User: The target is the KEOPS complex Pcc1-like subunit from Methanobacteriales: MKIKATITFCYQNDKQAEVAFKSLLPDNMGYLESRQSHNSLICNLKGKSLKTILSTADDLIFSEMLVEKVLEIQ

The starting binder is this nanobody: QVQLVESGGGMVQPGGSLRLSCAASGFIIEDYVTSWVRRAPGKGPEWVSTISRGGRLINYADSVKGRFTISRDNAKNTLYLQMNSLKPEDTALYYCAALDPDTLVIHWGQGTQVTVSS

Structure prediction before any mutation:
Amino acid sequence: MKIKATITFCYQNDKQAEVAFKSLLPDNMGYLESRQSHNSLICNLKGKSLKTILSTADDLIFSEMLVEKVLEIQ
Amino acid sequence: QVQLVESGGGMVQPGGSLRLSCAASGFIIEDYVTSWVRRAPGKGPEWVSTISRGGRLINYADSVKGRFTISRDNAKNTLYLQMNSLKPEDTALYYCAALDPDTLVIHWGQGTQVTVSS
Repeated sequence: MKIKATITFCYQNDKQAEVAFKSLLPDNMGYLESRQSHNSLICNLKGKSLKTILSTADDLIFSEMLVEKVLEIQ
Repeated sequence: QVQLVESGGGMVQPGGSLRLSCAASGFIIEDYVTSWVRRAPGKGPEWVSTISRGGRLINYADSVKGRFTISRDNAKNTLYLQMNSLKPEDTALYYCAALDPDTLVIHWGQGTQVTVSS
């Protein structure tokens, strides 16, 4: 079984998307590919099981939440 | 009662190493995404590194990449930051932060001071 999923984070502007892209996923390999397109961070997930996709998506979403909140402190 | 306590800070020469610890109590640290954040004198907070709940997504700020390593010991309920090749610009108060998955509130520690000076 091959499973693909895409999660797109839409920010208020390109700068926020750039900061998120640099902060979230620069070293993530094998399970997740990401790219910035304008004000969006587009994350492509792939895996061989639903459990793998679910855990990768969970990790991504909560990591984005923390980074977003920390960066808003500035 | 959720609590984070940082330790391992101190004074070190340029090029030296330190390992920071962040002991969590009142929650299971592997269920939380956690970060190190630092505040240098006269500057605002700077994000340093994040480790995901599953531990598979690990990110670093460009300024520390290759020198610092974030890790977590789930058996000890503790987050770590191994800091190598320390520079004067790494001088700061270092905090750990954990995002509560139920409330979406960040829990902060009190911080541990790192001073890199000759």

Where do they meet?

Advisor: The site is mostly helical. One target stretch presents acidic D58 and D59, then hydrophobic F62, M65, L66 and V70, with K69 alongside. A second runs from K22 through a loop to L32. Numbering is sequential along each chain and follows no antibody scheme. All structures and binding changes here are computed predictions, not observations.

User: Call the best design so far the incumbent. What happens with binder mutations T to S at position 50 and N to S at position 59?

Advisor: Predicted affinity falls sharply, so the start remains the incumbent. In its CDR2, T50 only grazes target L66 and V67, while N59 hydrogen-bonds to the backbone of target S23, L24 and L25. Serine may be too short to engage that stretch, but the candidate has no reliable pose and either mutation could be responsible.

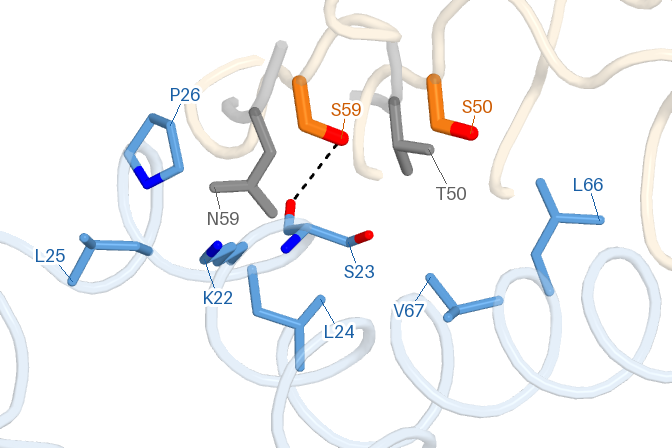
Binder N to S at position 59 and T to S at position 50, with old side chains gray, new ones orange, and target residues including L24 and L66 blue. The close-ups each come from a single predicted structure, whose polar contacts are dashed; the text counts only contacts that most of the models share.

User: What about R to S at position 56 with A to Y at position 97?

Advisor: This candidate underperforms badly in silico and is dropped. Binder R56, in CDR2, hydrogen-bonds to target S55 and T56 and forms a salt bridge with D59. Binder A97, in CDR3, just brushes target L66. Lost arginine contacts or crowding by tyrosine are plausible causes, though the new contacts cannot be modelled confidently.

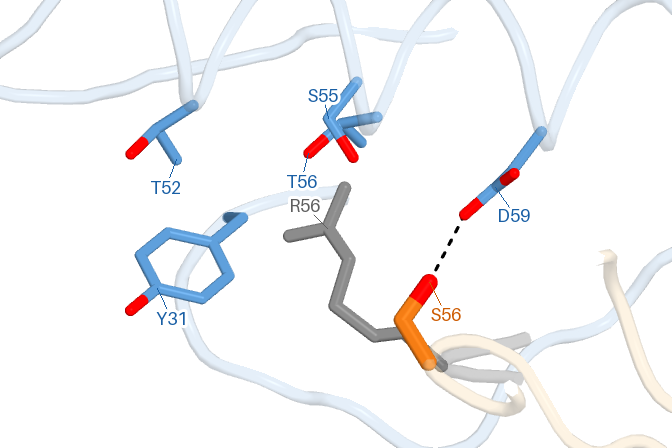
Binder R to S at position 56, with target S55, T56 and D59.

User: And S to Y at position 52, L to N at position 99 and P to R at position 101?

Advisor: The trio is predicted to impair binding and is not kept. Binder S52 hydrogen-bonds to target D59. In CDR3, L99 lies against target M65, L66 and K69, and P101 against target F62. Polar replacements may suit that largely greasy surface poorly, but no dependable pose emerges to check this.

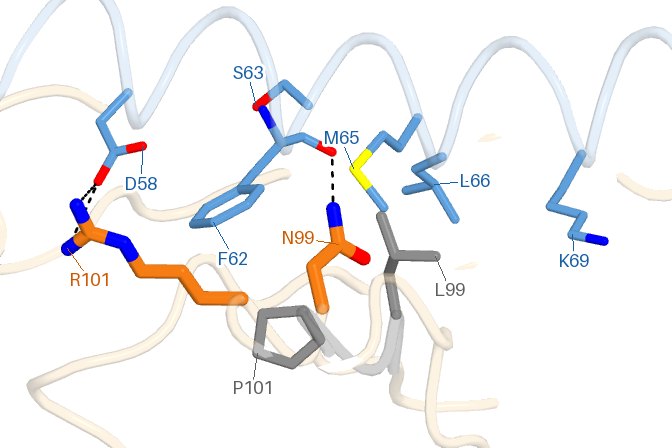
Binder L to N at position 99 and P to R at position 101, with target F62, M65 and L66.

User: What does G to S at position 54 do?

Advisor: The predicted effect is strongly negative, and the incumbent stays. Binder G54, in CDR2, makes a backbone hydrogen bond to target D59. Serine could in principle do likewise, and with its placement uncertain, the contacts leave the loss unexplained.

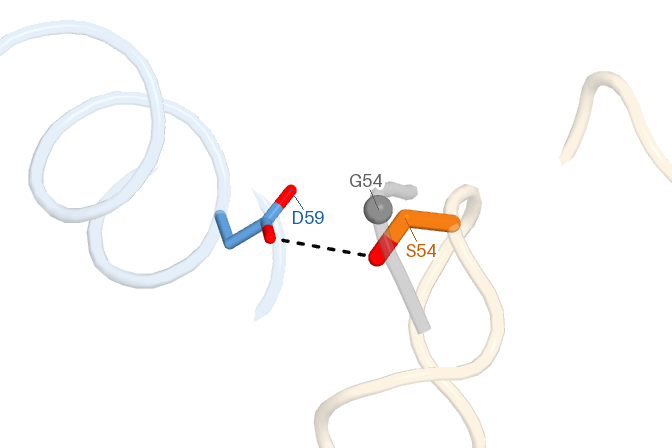
Binder G to S at position 54, with target D59.

User: And G to T at position 54?

Advisor: This candidate is predicted to bind far more weakly and is set aside. Again there is no trustworthy pose. Perhaps the loop, with its present neighbors, struggles to take a side chain here while keeping its bond to target D59.

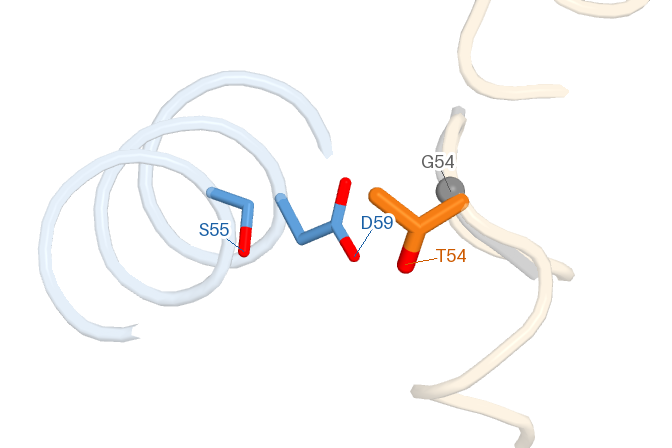
Binder G to T at position 54, laid onto the incumbent's pose, with target S55 and D59.

User: How does S to A at position 52 fare?

Advisor: It outperforms the start in silico and becomes the incumbent. Binder A52 gives up the hydrogen bond to target D59 but still rests against it. Elsewhere, binder L57 gains contact with target P26, and binder N59 loses its bond to the target S23 backbone. The serine's hydrogen bond may not repay the cost of burying a hydroxyl.

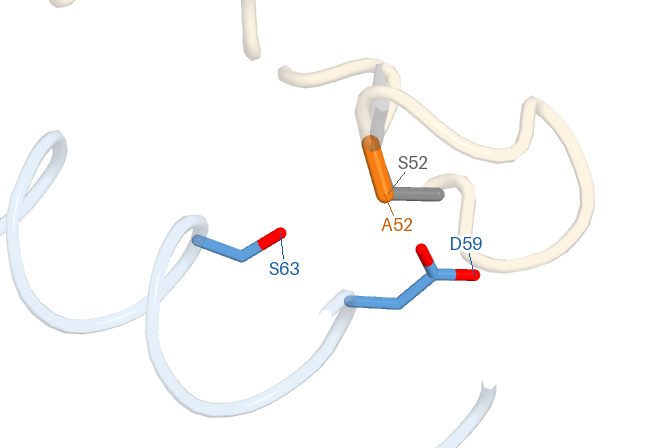
Binder S to A at position 52, with target D59 and S63.

User: What about L to D at position 104?

Advisor: Predicted affinity is essentially unchanged, so leucine stays. Either residue at this CDR3 position touches target M65 and makes a backbone hydrogen bond to K69. A backbone bond depends little on the side chain, which may explain the tolerance.

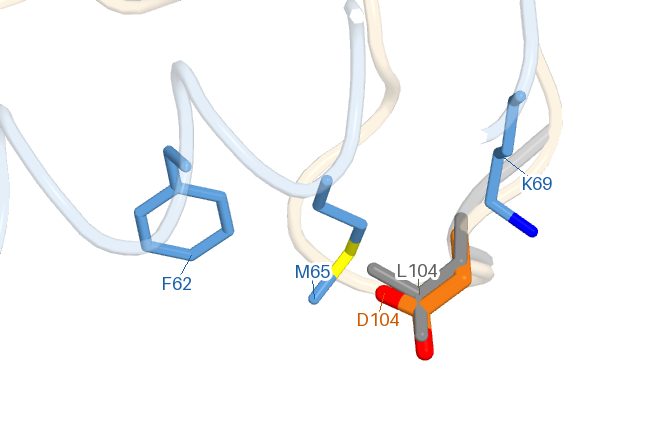
Binder L to D at position 104, with target M65 and K69.

User: And G to S at position 54 together with N to I at position 59?

Advisor: Predicted affinity rises sharply, and both mutations join A52 in the incumbent. Binder N59 touches target S23 and L24, whereas I59 also reaches L25 and P26, a largely nonpolar patch that should suit isoleucine. Binder S54 keeps the backbone bond to target D59 and adds another hydrogen bond to it, although binder L57 loses target L32 and L60. Since S54 alone strongly impairs predicted binding in the starting design, its effect apparently depends on context, or I59 outweighs it.

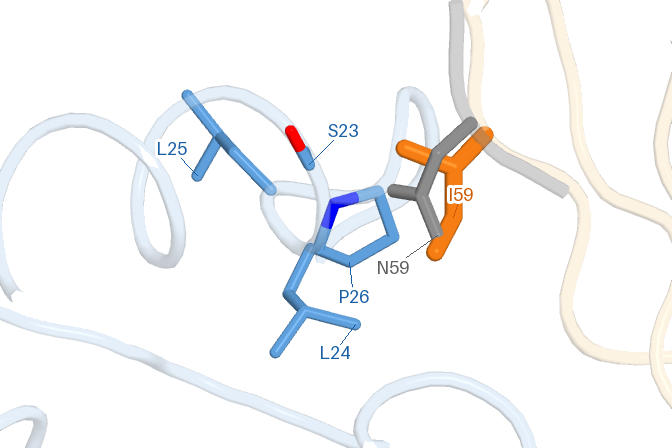
Binder N to I at position 59, with target S23, L24, L25 and P26.

User: What follows from L to R at position 57?

Advisor: It is predicted to impair binding severely, so leucine stays. Binder L57, in CDR2, sits against target P26 and D59. Despite the acidic residues nearby, a long, charged side chain may fit poorly there, though the candidate's binding geometry is unresolved.

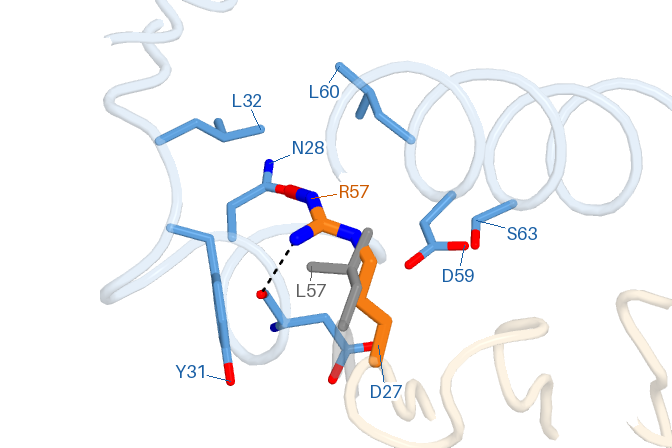
Binder L to R at position 57, with target D27, L32, D59 and L60.

User: How about T to M at position 34, R to S at position 56 and I to Y at position 106?

Advisor: The combination underperforms heavily in silico and is discarded. In the incumbent, CDR1's T34 skims target L66, R56 hydrogen-bonds to target S55, and CDR3's I106 contacts target L66 and K69. The candidate cannot be placed reliably, and added bulk and the missing arginine both remain possible causes.

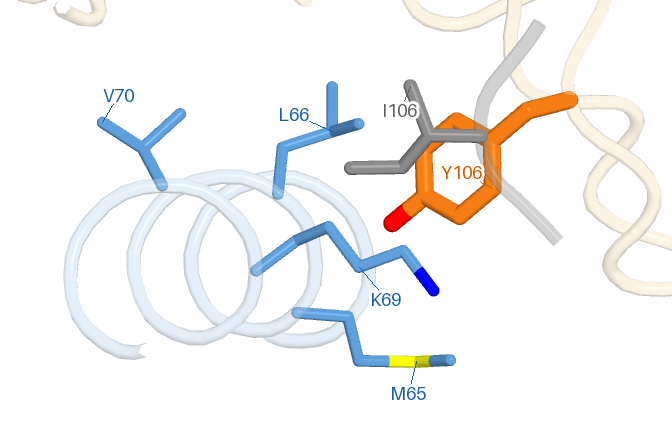
Binder I to Y at position 106, with target L66, K69 and V70.

User: And I to L at position 106 alone?

Advisor: The predicted effect is about neutral, and the incumbent holds. Binder L106 keeps target L66 and K69 and adds V70, while binder W47 loses target V67. These similar hydrophobic side chains seem interchangeable here.

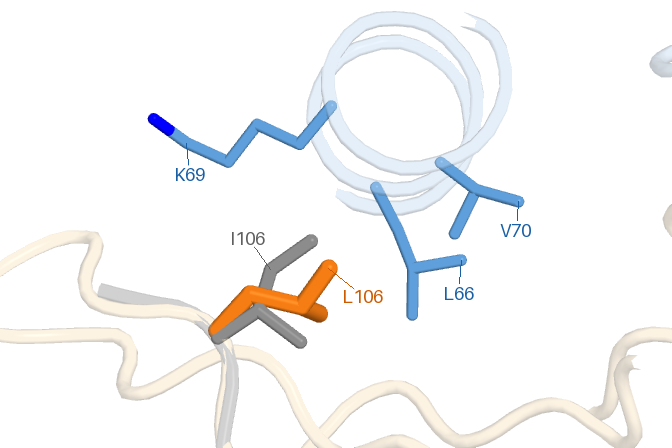
Binder I to L at position 106, with target L66, K69 and V70.

User: What does P to V at position 101 do?

Advisor: The candidate is predicted to bind more weakly, so proline stays. Valine still touches target F62, and binder L99 now does too, but binder R53 loses its packing against target D58 and F62, and binder I106 loses target L66. Proline's rigidity may help hold the surrounding contacts in place.

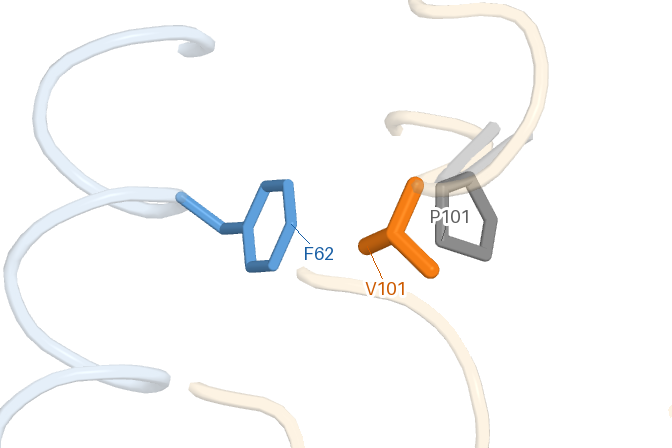
Binder P to V at position 101, with target F62.

User: What about S to V at position 35, R to N at position 56 and I to Q at position 59?

Advisor: Predicted affinity falls steeply, and none is kept. Binder V35 touches target L66 just as serine does. Binder N56 trades the hydrogen bond to target S55 for a backbone bond to Y31. Binder Q59 retains only L24 of the target patch from S23 to P26. That thinner coverage plausibly contributes, though no mutation is isolated.

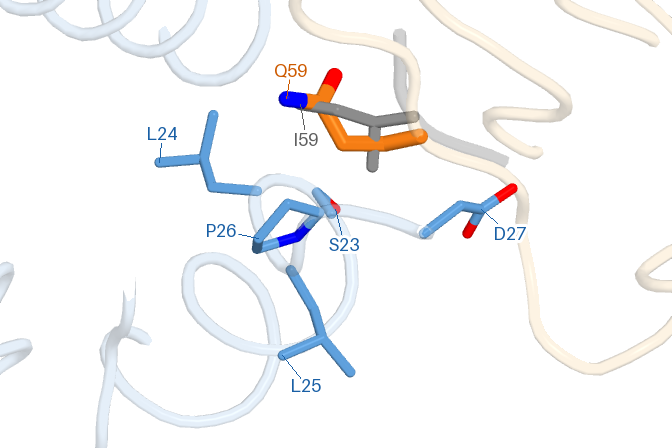
Binder I to Q at position 59, with target S23 through D27.

User: And T to S at position 34, S to Y at position 54 and I to L at position 106?

Advisor: This candidate is predicted to bind more tightly and becomes the incumbent. Binder Y54 gives up serine's extra hydrogen bond but keeps the backbone bond to target D59 and spreads across target S55, D58 and D59. Binder R53 and G55 also gain backbone bonds to target D59. Contacts at binder positions 34 and 106 are unchanged, and L106 alone is about neutral, so tyrosine is a plausible contributor, though it is not tested separately.

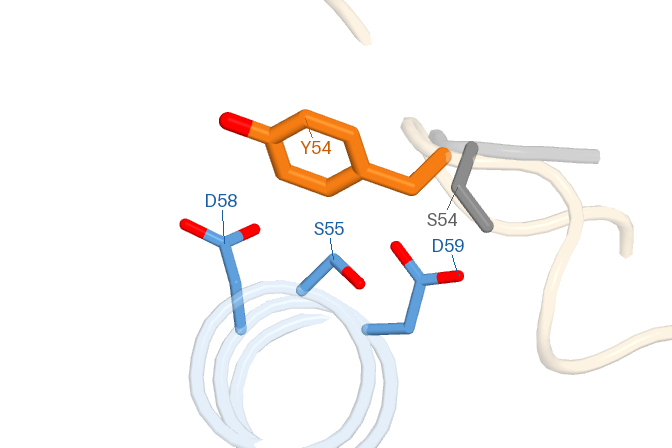
Binder S to Y at position 54, with target S55, D58 and D59.

User: How do Y to H at position 54, R to S at position 56 and L to F at position 99 fare?

Advisor: Their predicted effect is strongly negative, leaving the incumbent in place. Binder H54 keeps tyrosine's contacts and adds a hydrogen bond to target D58, and binder F99 adds target F62. Binder S56 bonds to target D59 but lacks arginine's contacts with target Y31, T52, S55 and T56. That loss may outweigh the gains, although the other mutations could also hurt.

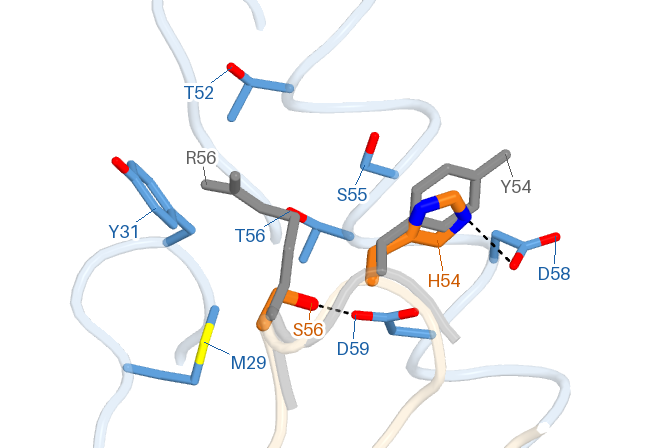
Binder R to S at position 56 and Y to H at position 54, with target Y31, S55, D58 and D59.

User: What about S to T at position 34 with L to H at position 104?

Advisor: The candidate roughly matches the incumbent in silico and does not replace it. Binder position 34 still only grazes target L66, and binder H104 preserves the contact with target M65 and the backbone bond to K69. Neither swap appears to matter much.

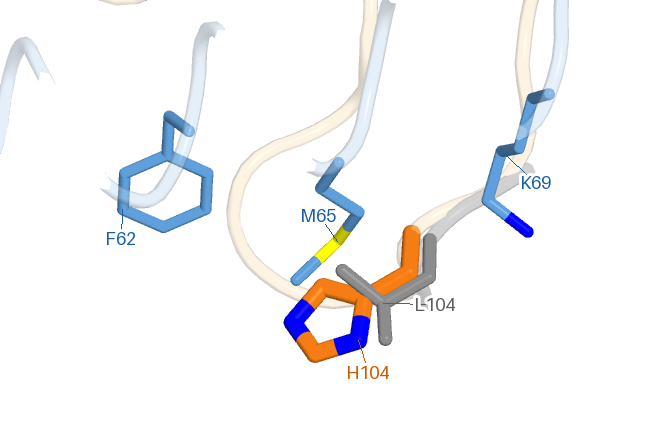
Binder L to H at position 104, with target M65 and K69.

User: And Y to L at position 54?

Advisor: Leucine is predicted to impair binding greatly, so tyrosine stays. Binder L54 touches the same target residues, S55, D58 and D59, and keeps its backbone bond, but binder R53 loses its own to target D59. The flat ring may support the loop better, though the contacts only partly explain so large a drop.

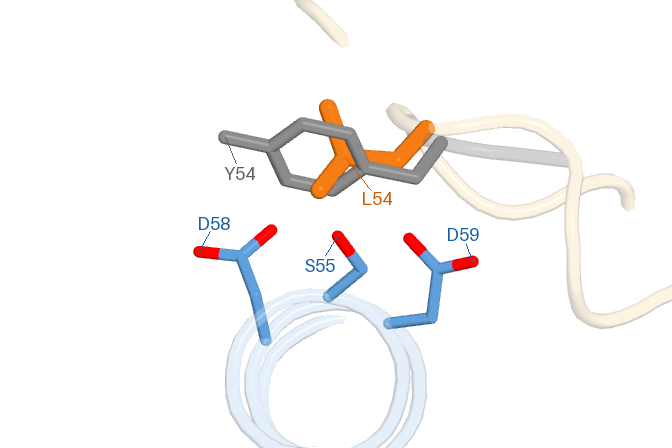
Binder Y to L at position 54, with target S55, D58 and D59.

User: Which design is best overall?

Advisor: The incumbent carrying S34, A52, Y54, I59 and L106 far outperforms the start in silico, with a confidently modelled interface. Its sequence is: QVQLVESGGGMVQPGGSLRLSCAASGFIIEDYVSSWVRRAPGKGPEWVSTIARYGRLIIYADSVKGRFTISRDNAKNTLYLQMNSLKPEDTALYYCAALDPDTLVLHWGQGTQVTVSS

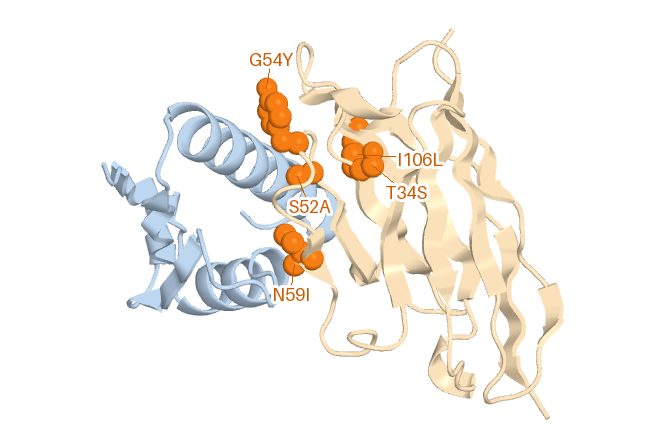
The whole final complex, with the target pale blue, the binder pale orange and side chains that differ from the start as orange spheres.

User: What does this target want from a binder?

Advisor: The predictions favor a CDR2 whose backbone, from R53 to L57, hydrogen-bonds to target D59. On the binder, that goes with a small alanine at 52, tyrosine at 54, a long arginine at 56 and leucine at 57. Binder R53 pairs with target D58, and nonpolar I59 covers target S23, L24 and P26.

Along the target helix from F62 to V70, they favor mostly hydrophobic cover from binder V33, V37, L99, P101 and W108, with leucine or isoleucine at 106. Binder position 104 accepts varied side chains.

The predictions argue against arginine at binder position 57, valine at 101 and leucine at 54, as well as serine or threonine at 54 in the starting loop. Shortening R56 or placing serine or glutamine at 59 also looks unfavorable, though that evidence comes only from combined mutations.